The target was the acyl carrier protein of an unclassified Spiroplasma.

Target sequence: MNILKELKTLIDTENIRVRVKNITPTTKFAESGIDSLDLVNLAMAIESKHGITIDDATLLSLKEKSVQDFIDVIEKQVAAKNK

Starting nanobody, numbered sequentially along the chain: EVQLVESGGGLVQAGESLRLSCAASGSLFKDRRVGWYRQPPGKQREGVAAIMRSGMTVYAESVKGRFAISKANAKNTVYLQMNSLRPEDTAVYYCKVFQDGFAYWGQGTQVTVSS

The two are predicted to dock like this:
């Protein structure tokens, strides 16, 4: 499972406009051009694919955080589902 | 299969209001986040608003304070109330959900705002 790769694919297929050359784990959402609505769109796809639920408040808090923070939230929920 | 149908578009003058509807079959909006998107003439589709399972809402900055997304779970319908419309709001408006890893879109409803 490669969440970074999934997110980069979704950014492309969902036509999300970014201001950075590359999306990396250290990329901050606030600097990338990815806004709160984009985050919700990415989460909709990820939740549907993995059968997980990300808390709404947690998701919206990510706008001030990094791509790795989003990956960590997703992986935590996938791990919790598999228990 | 999920099917979405948008309605309520039309031709209006700047400053007027419209209310769009998105009715669904094959998926229950109470269990889903639902998004409204629009495609202006000659431009890429862009996000407008989303409503989450909890009822929390998110808006594009350009529409904050003018548009309101809501849902009526009993009717399996999501609404987009569009107030103080501007010519730049002219677009085809779409609703979207994801189910089982797939995006489902409606066919769109045209909104045209003249000055």
């Amino acid at each position: 499972m490669n969440i970074l790769k999934e997110l980069k694919t979704l950014i492309d297929t969902e036509n999300i406009r970014v201001r950075v050359k590359n999306i990396t784990p250290t990329t901050k959402f606030a600097e990338s051009g990815i806004d709160s609505l984009d985050l919700v769109n990415l989460a909709m796809a990820i939740e549907s694919k993995h059968g997980i639920t990300i808390d709404d408040a947690t998701l919206l808090s990510l706008k001030e955080k990094s791509v790795q923070d989003f990956i960590d939230v997703i992986e935590k929920q996938v791990a919790a589902k598999n228990k | 299969e999920v099917q979405l149908v948008e309605s309520g578009g039309g031709l209006v003058q700047a400053g007027e209001s419209l209310r769009l509807s998105c009715a669904a079959s094959g998926s229950l909006f109470k269990d889903r986040r639902v998004g409204w998107y629009r495609q202006p003439p000659g431009k890429q589709r862009e996000g407008v608003a989303a409503i989450m399972r909890s009822g929390m809402t998110v808006y594009a900055e350009s529409v904050k304070g003018r548009f309101a997304i809501s849902k009526a779970n009993a009717k399996n319908t999501v609404y987009l109330q569009m107030n103080s419309l501007r010519p730049e709001d002219t677009a085809v408006y779409y609703c979207k959900v994801f189910q089982d890893g797939f995006a489902y879109w409606g066919q769109g409803t045209q909104v045209t705002v003249s000055s």

All structures and binding effects were computed predictions, not measurements.

## Design 1

Arg53→Tyr, Phe98→Ala and Gly101→Leu were predicted to be deleterious relative to the starting nanobody, which served as the reference until surpassed. Tyr53 replaced a salt bridge to target Glu47 with a hydrogen bond and packing, while the small Ala98 gave up most of phenylalanine's contact with target Met44 and Ala45.

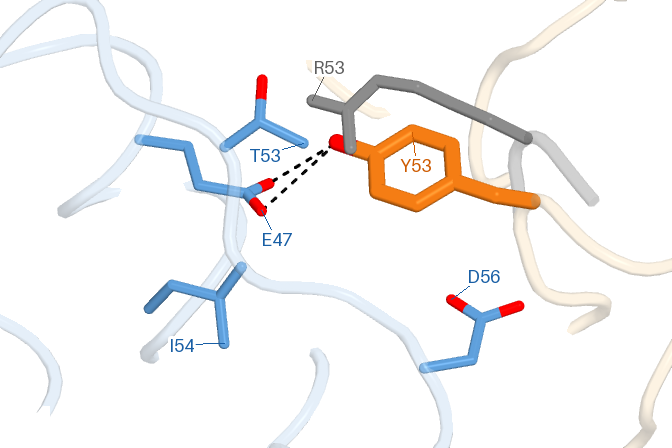
Arg53→Tyr (old side chain gray, new orange) beside target Glu47, Thr53 and Asp56 (blue). Here and below, any dashes link polar atoms that lie close in one sampled model; some don't hold up in repeat predictions, and the text doesn't count them.

## Design 2

Arg33→Phe alone gave a predicted loss. Arginine had formed salt bridges with target Glu47 and Asp56 and hydrogen-bonded to the backbone of target Ile54. The ring lay against target Val40, Asn41 and Met44, apparently too little compensation for those polar contacts.

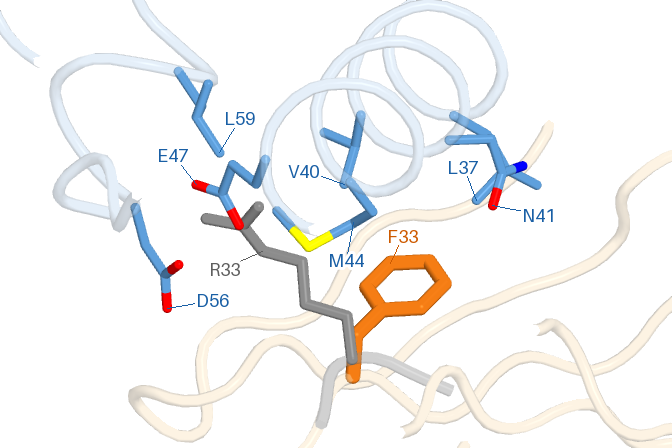
Arg33→Phe among target Val40, Asn41, Met44, Glu47 and Asp56.

## Design 3

Arg32→Lys was predicted to be neutral and was not retained. Neither side chain engaged the target consistently, and the charge was unchanged.

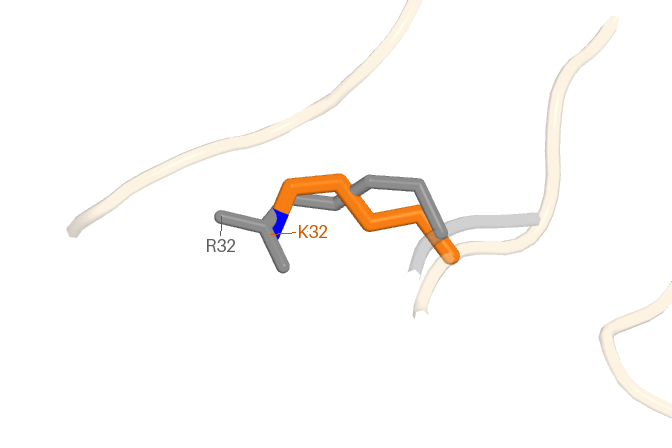
Arg32→Lys, with no target residue near enough to draw.

## Design 4

Combining Arg33→Ile, Met56→Val and Phe98→Leu produced a predicted loss. Ile33 kept contact with target Met44 but lacked arginine's salt bridges. Val56 touched target Leu60 instead of Asp56, and Leu98 lay across target Met44, Glu47 and Ser48. Binder Lys96 also lost its salt bridge to target Glu14 and hydrogen bond to target Asn41.

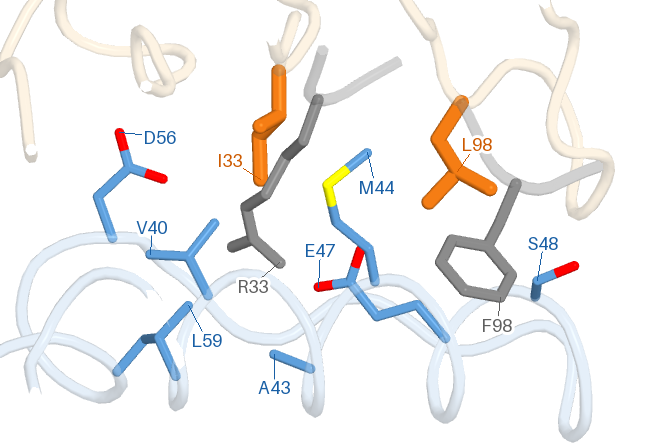
Arg33→Ile and Phe98→Leu near target Met44, Glu47 and Ser48.

## Design 5

Asp31→Asn, Met52→Leu and Gly101→His were together predicted to be deleterious. Binder position 31 stayed off the interface, and Leu52 added contact with target Val40. His101 hydrogen-bonded to the backbone of target Ser48, while binder Gln99 lost its bond to that residue. These modest changes did not clearly explain the result.

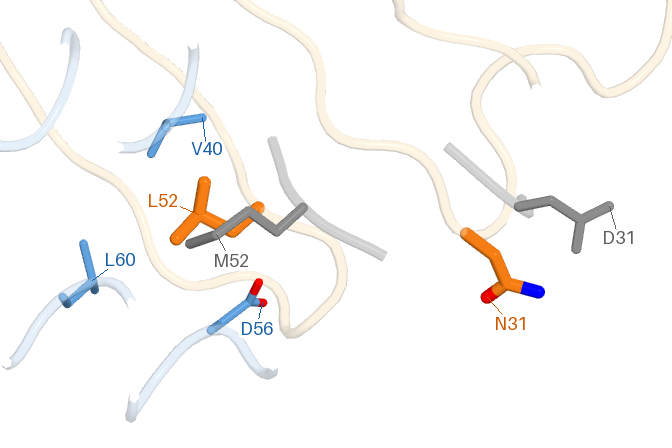
Met52→Leu and Asp31→Asn, with target Val40, Asp56 and Leu60.

## Design 6

Val34→Ile, Lys96→Gly, Phe98→Leu and Gly101→Ser led to a large predicted loss. Gly96 had no side chain to reach target Glu14 or Asn41, Leu98 met only target Met44, and Ser101 merely grazed target Ser48. Ile34 made no lasting contact. The CDR3 loop thus appeared to lose much of its hold on the target helix.

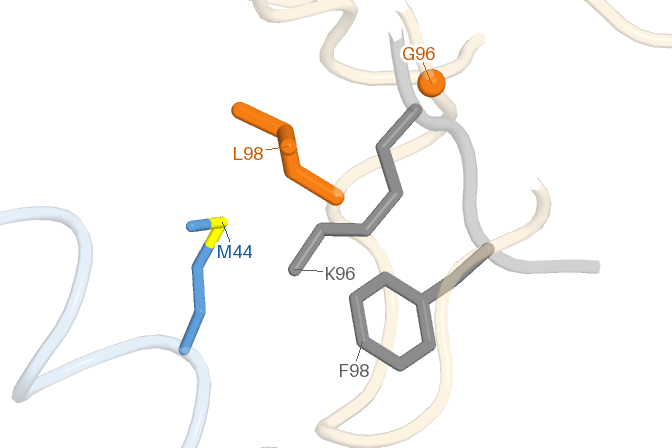
Phe98→Leu and Lys96→Gly near target Met44, with the old binder superposed on the new pose.

## Design 7

With Ser54→Asn, Val58→Leu, Gly101→Trp and Phe102→Tyr, the prediction was a loss. Asn54 stayed on target Asp56, Leu58 added target Val40 and Trp101 reached target Gly51, whereas Tyr102 made no stable contact. The nanobody shifted, however, breaking its salt bridges to target Glu47 and Glu14 while forming one from Arg53 to target Asp56. The added bulk may have fitted the original orientation poorly.

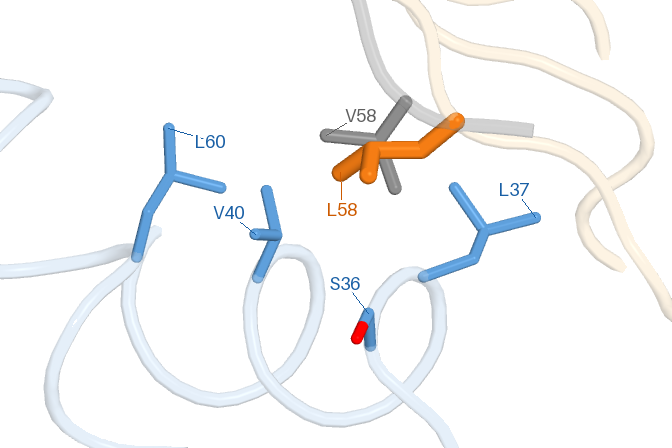
Val58→Leu beside target Ser36, Leu37, Val40 and Leu60.

## Design 8

Arg53→Gln, Ser54→Asp, Phe98→Met and Gly101→Ala were predicted to be strongly deleterious. Gln53 forfeited the salt bridge to target Glu47, and Asp54 put a negative charge beside target Asp56, where serine had made a hydrogen bond. Repulsion plausibly contributed. Met98 still touched target Met44, but binder positions 99 and 101 lost their backbone bonds to target Ser48.

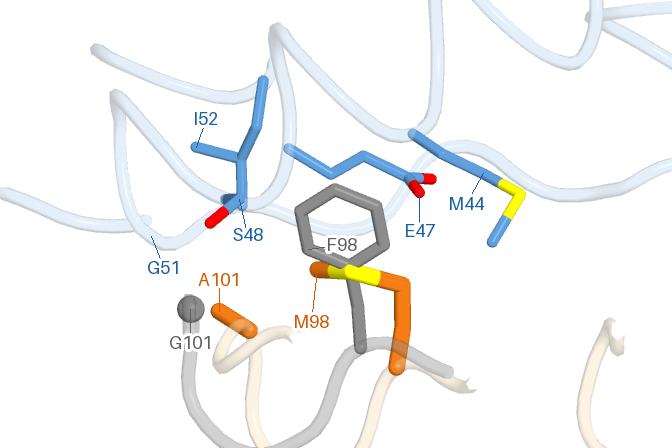
Phe98→Met and Gly101→Ala near target Met44 and Ser48, with the old binder superposed on the new pose.

## Design 9

Lys96→Pro, Phe98→Gly and Gln99→Lys brought a predicted loss. Pro96 abandoned target Glu14 and Asn41, Gly98 could not cover target Met44, and binder positions 99 to 101 lost their backbone bonds to target Ser48. Rigid proline and flexible glycine may also have reshaped the loop.

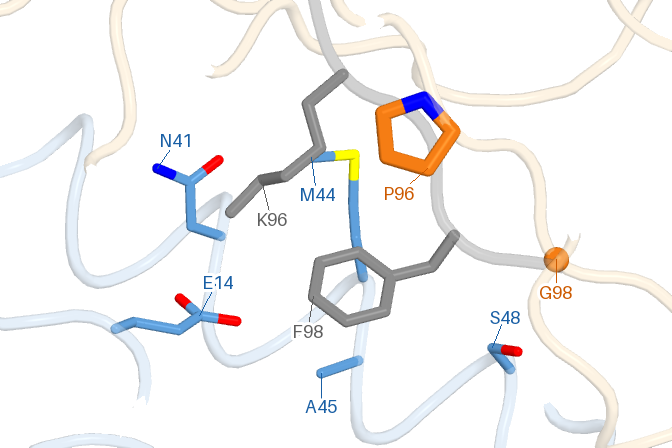
Phe98→Gly and Lys96→Pro near target Glu14, Asn41, Met44 and Ser48.

## Design 10

For Met52→Glu, Val58→Arg and Gly101→Phe, the predicted loss was large. The nanobody could not be placed reliably, so its new contacts were unknown. Binder Met52 had rested on target Asp56 and Leu60, and binder Val58 on target Ser36, Leu37 and Leu60. Charged groups would probably be costly to bury there, especially glutamate beside an aspartate.

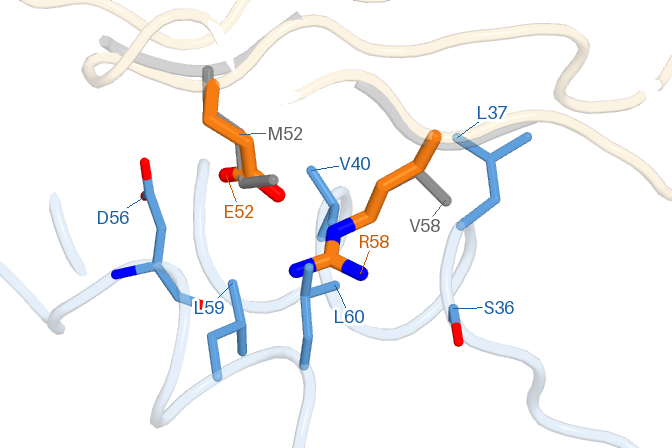
Val58→Arg and Met52→Glu superposed on the earlier pose, near target Leu37, Val40, Asp56 and Leu60.

## Design 11

Val34→Phe, Phe98→Leu and Gly101→Ala were predicted to be strongly deleterious. Leu98 touched only target Met44, Ala101 lost the backbone bond to target Ser48, and binder Lys96 released its polar partners. Phe34 made no persistent target contact, but this position usually faces the nanobody core, which a ring might strain.

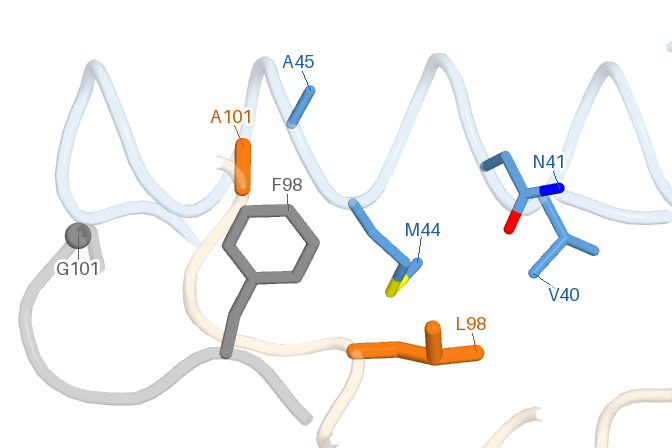
Phe98→Leu and Gly101→Ala near target Met44 and Ala45, with the old binder superposed on the new pose.

## Design 12

Arg33→Ile, Phe98→Leu and Gly101→Tyr gave a predicted gain, and this design became the reference. Ile33 and Leu98 both lay against target Met44. Tyr101 preserved glycine's backbone bond to target Ser48 while extending onto target Gly51 and Ile52. The salt bridges of binder Arg33 and Lys96 disappeared, so new packing may have outweighed them. Ile33 and Leu98 had accompanied a loss in design 4, which suggested a role for tyrosine without isolating it.

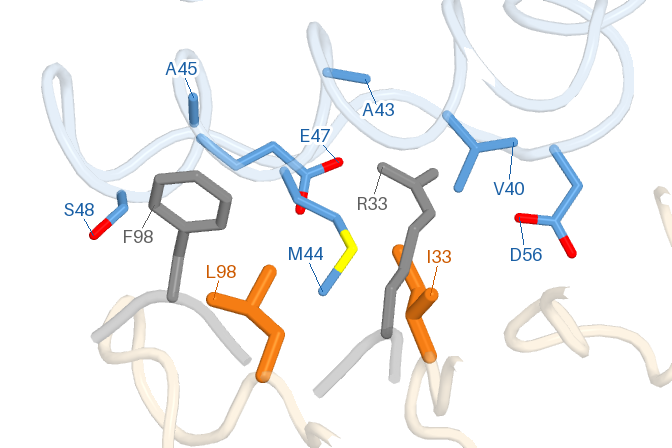
Arg33→Ile and Phe98→Leu around target Met44, Glu47 and Asp56.

## Design 13

Ala103→Leu alone was predicted to be beneficial and was carried forward. Alanine had made no stable contact, whereas leucine reached target Met44 and Ser48, probably enlarging the hydrophobic cluster around the methionine. Binder Leu98 added contact with target Ser48, and binder Lys96 recovered its salt bridge to target Glu14.

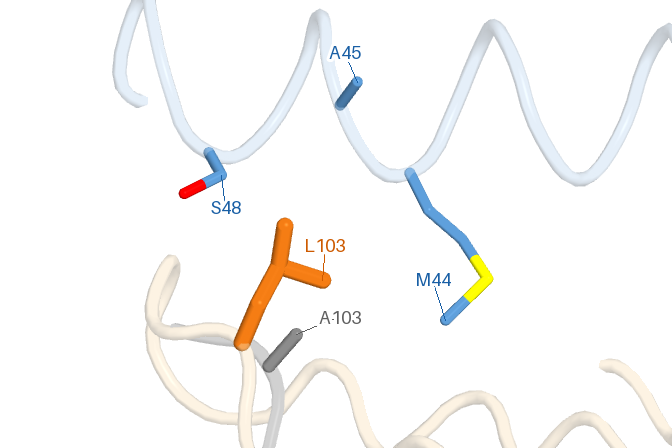
Ala103→Leu beside target Met44, Ala45 and Ser48.

## Design 14

Arg53→Ala, Lys96→Ile and Leu98→Pro resulted in a predicted loss against the updated reference. Ala53 and Ile96 removed the salt bridges to target Glu47 and Glu14, respectively, and Pro98 retained only target Met44. Binder Tyr101 lost its bond to target Ser48 and its contact with target Ile52, perhaps because proline distorted the loop.

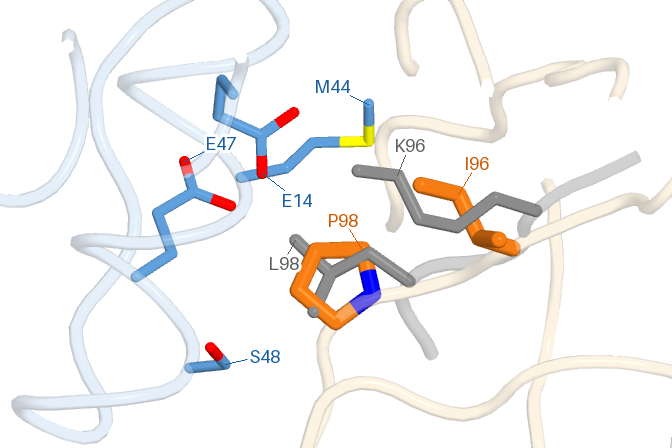
Leu98→Pro and Lys96→Ile near target Glu14, Met44, Glu47 and Ser48.

## Design 15

Ala50→Ile, Tyr101→Leu and Leu103→Tyr were predicted to be strongly deleterious. Ile50 gained packing against target Leu37 and Val40, and Tyr103 hydrogen-bonded to the backbone of target Met44 and Ala45. However, Leu101 lacked tyrosine's contacts with target Ile52 and Thr53, and binder Lys96 left target Glu14 and Met44. The new contacts apparently could not offset this rearrangement of CDR3.

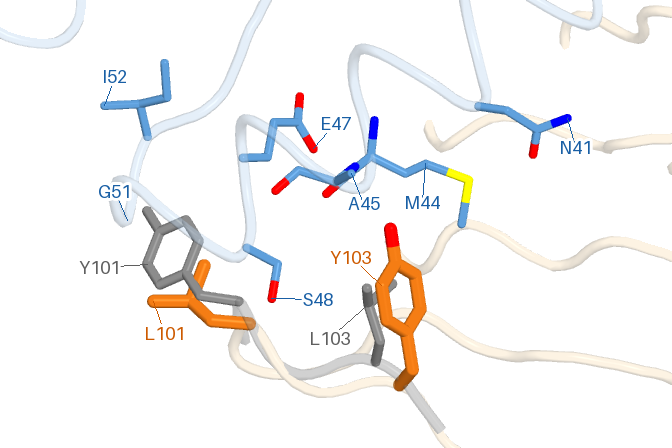
Tyr101→Leu and Leu103→Tyr near target Met44, Ser48, Gly51 and Ile52.

## Design 16

Lys30→Glu was neutral in the prediction and was not kept. Neither residue had a lasting target contact, which probably explained why reversing the charge mattered little.

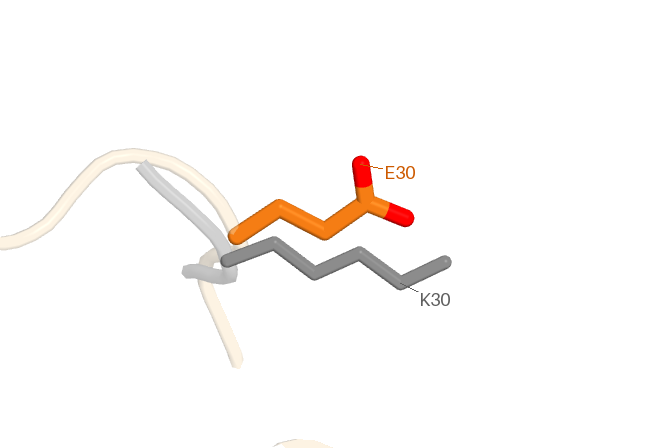
Lys30→Glu, with no target residue close enough to show.

## Design 17

Leu28→Thr, Met52→Leu, Ser54→Thr and Met56→Val yielded a predicted gain, and all entered the reference. Thr28 stayed off the interface, and the others kept their predecessors' partners: Leu52 on target Val40, Asp56 and Leu60, Thr54 hydrogen-bonded to target Asp56, and Val56 on target Leu60. Binder Arg53 gained a bond to the backbone of target Ile54, while binder Lys96 lost its salt bridge. Branched, less flexible side chains may have steadied CDR2, but the contacts offered no clear explanation.

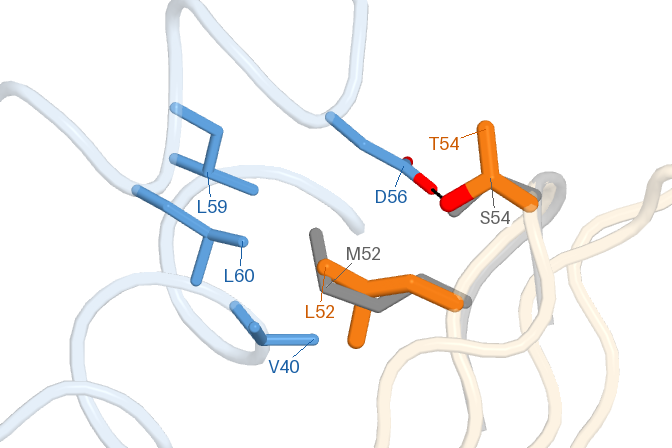
Met52→Leu and Ser54→Thr beside target Val40, Asp56 and Leu60.

## Design 18

Leu52→Tyr, Leu98→Ser and Tyr101→Asn incurred a large predicted loss. Tyr52 added contact with target Leu59, but Ser98 no longer reached target Glu47 or Ser48. Asn101 exchanged packing on target Gly51 and Ile52 for a hydrogen bond to that glycine's backbone. The small polar residues probably covered this surface poorly, although crowding by Tyr52 could not be excluded.

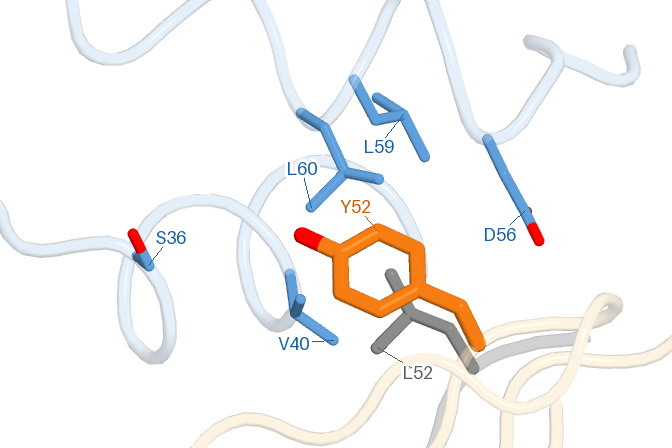
Leu52→Tyr among target Val40, Asp56, Leu59 and Leu60.

## The resulting interface

Design 17 was the best overall, with a large predicted gain over the start and a confidently modelled interface. It carried Leu28→Thr, Arg33→Ile, Met52→Leu, Ser54→Thr, Met56→Val, Phe98→Leu, Gly101→Tyr and Ala103→Leu.

Final sequence: EVQLVESGGGLVQAGESLRLSCAASGSTFKDRIVGWYRQPPGKQREGVAAILRTGVTVYAESVKGRFAISKANAKNTVYLQMNSLRPEDTAVYYCKVLQDYFLYWGQGTQVTVSS

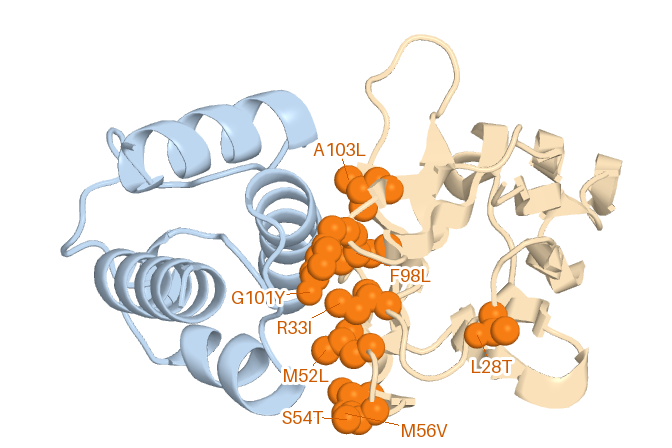
The final complex, with the target pale blue, the binder pale orange and the substituted side chains as orange spheres.

The predictions favored aliphatic side chains around target Met44, supplied by binder Ile33, Leu98 and Leu103, of which only the last was tested alone. They also favored tyrosine at binder position 101, covering target Gly51 and Ile52 while keeping a backbone bond to target Ser48. In CDR2, the preferred combination set binder Leu52, Val56 and Val58 against the hydrophobic patch of target Leu37, Val40 and Leu60, with binder Arg53 pairing with target Glu47 and binder Thr54 hydrogen-bonding to target Asp56. In the binder framework, Tyr37 bonded to target Asn41, and Gln44 and Arg45 to target Asn15.

The predictions disfavored phenylalanine at binder position 33 and, on the less direct evidence of combined substitutions, acidic residues near target Asp56, charges on the hydrophobic patch, glycine or proline at binder positions 96 and 98, and side chains too small to cover the target at binder positions 98 and 101.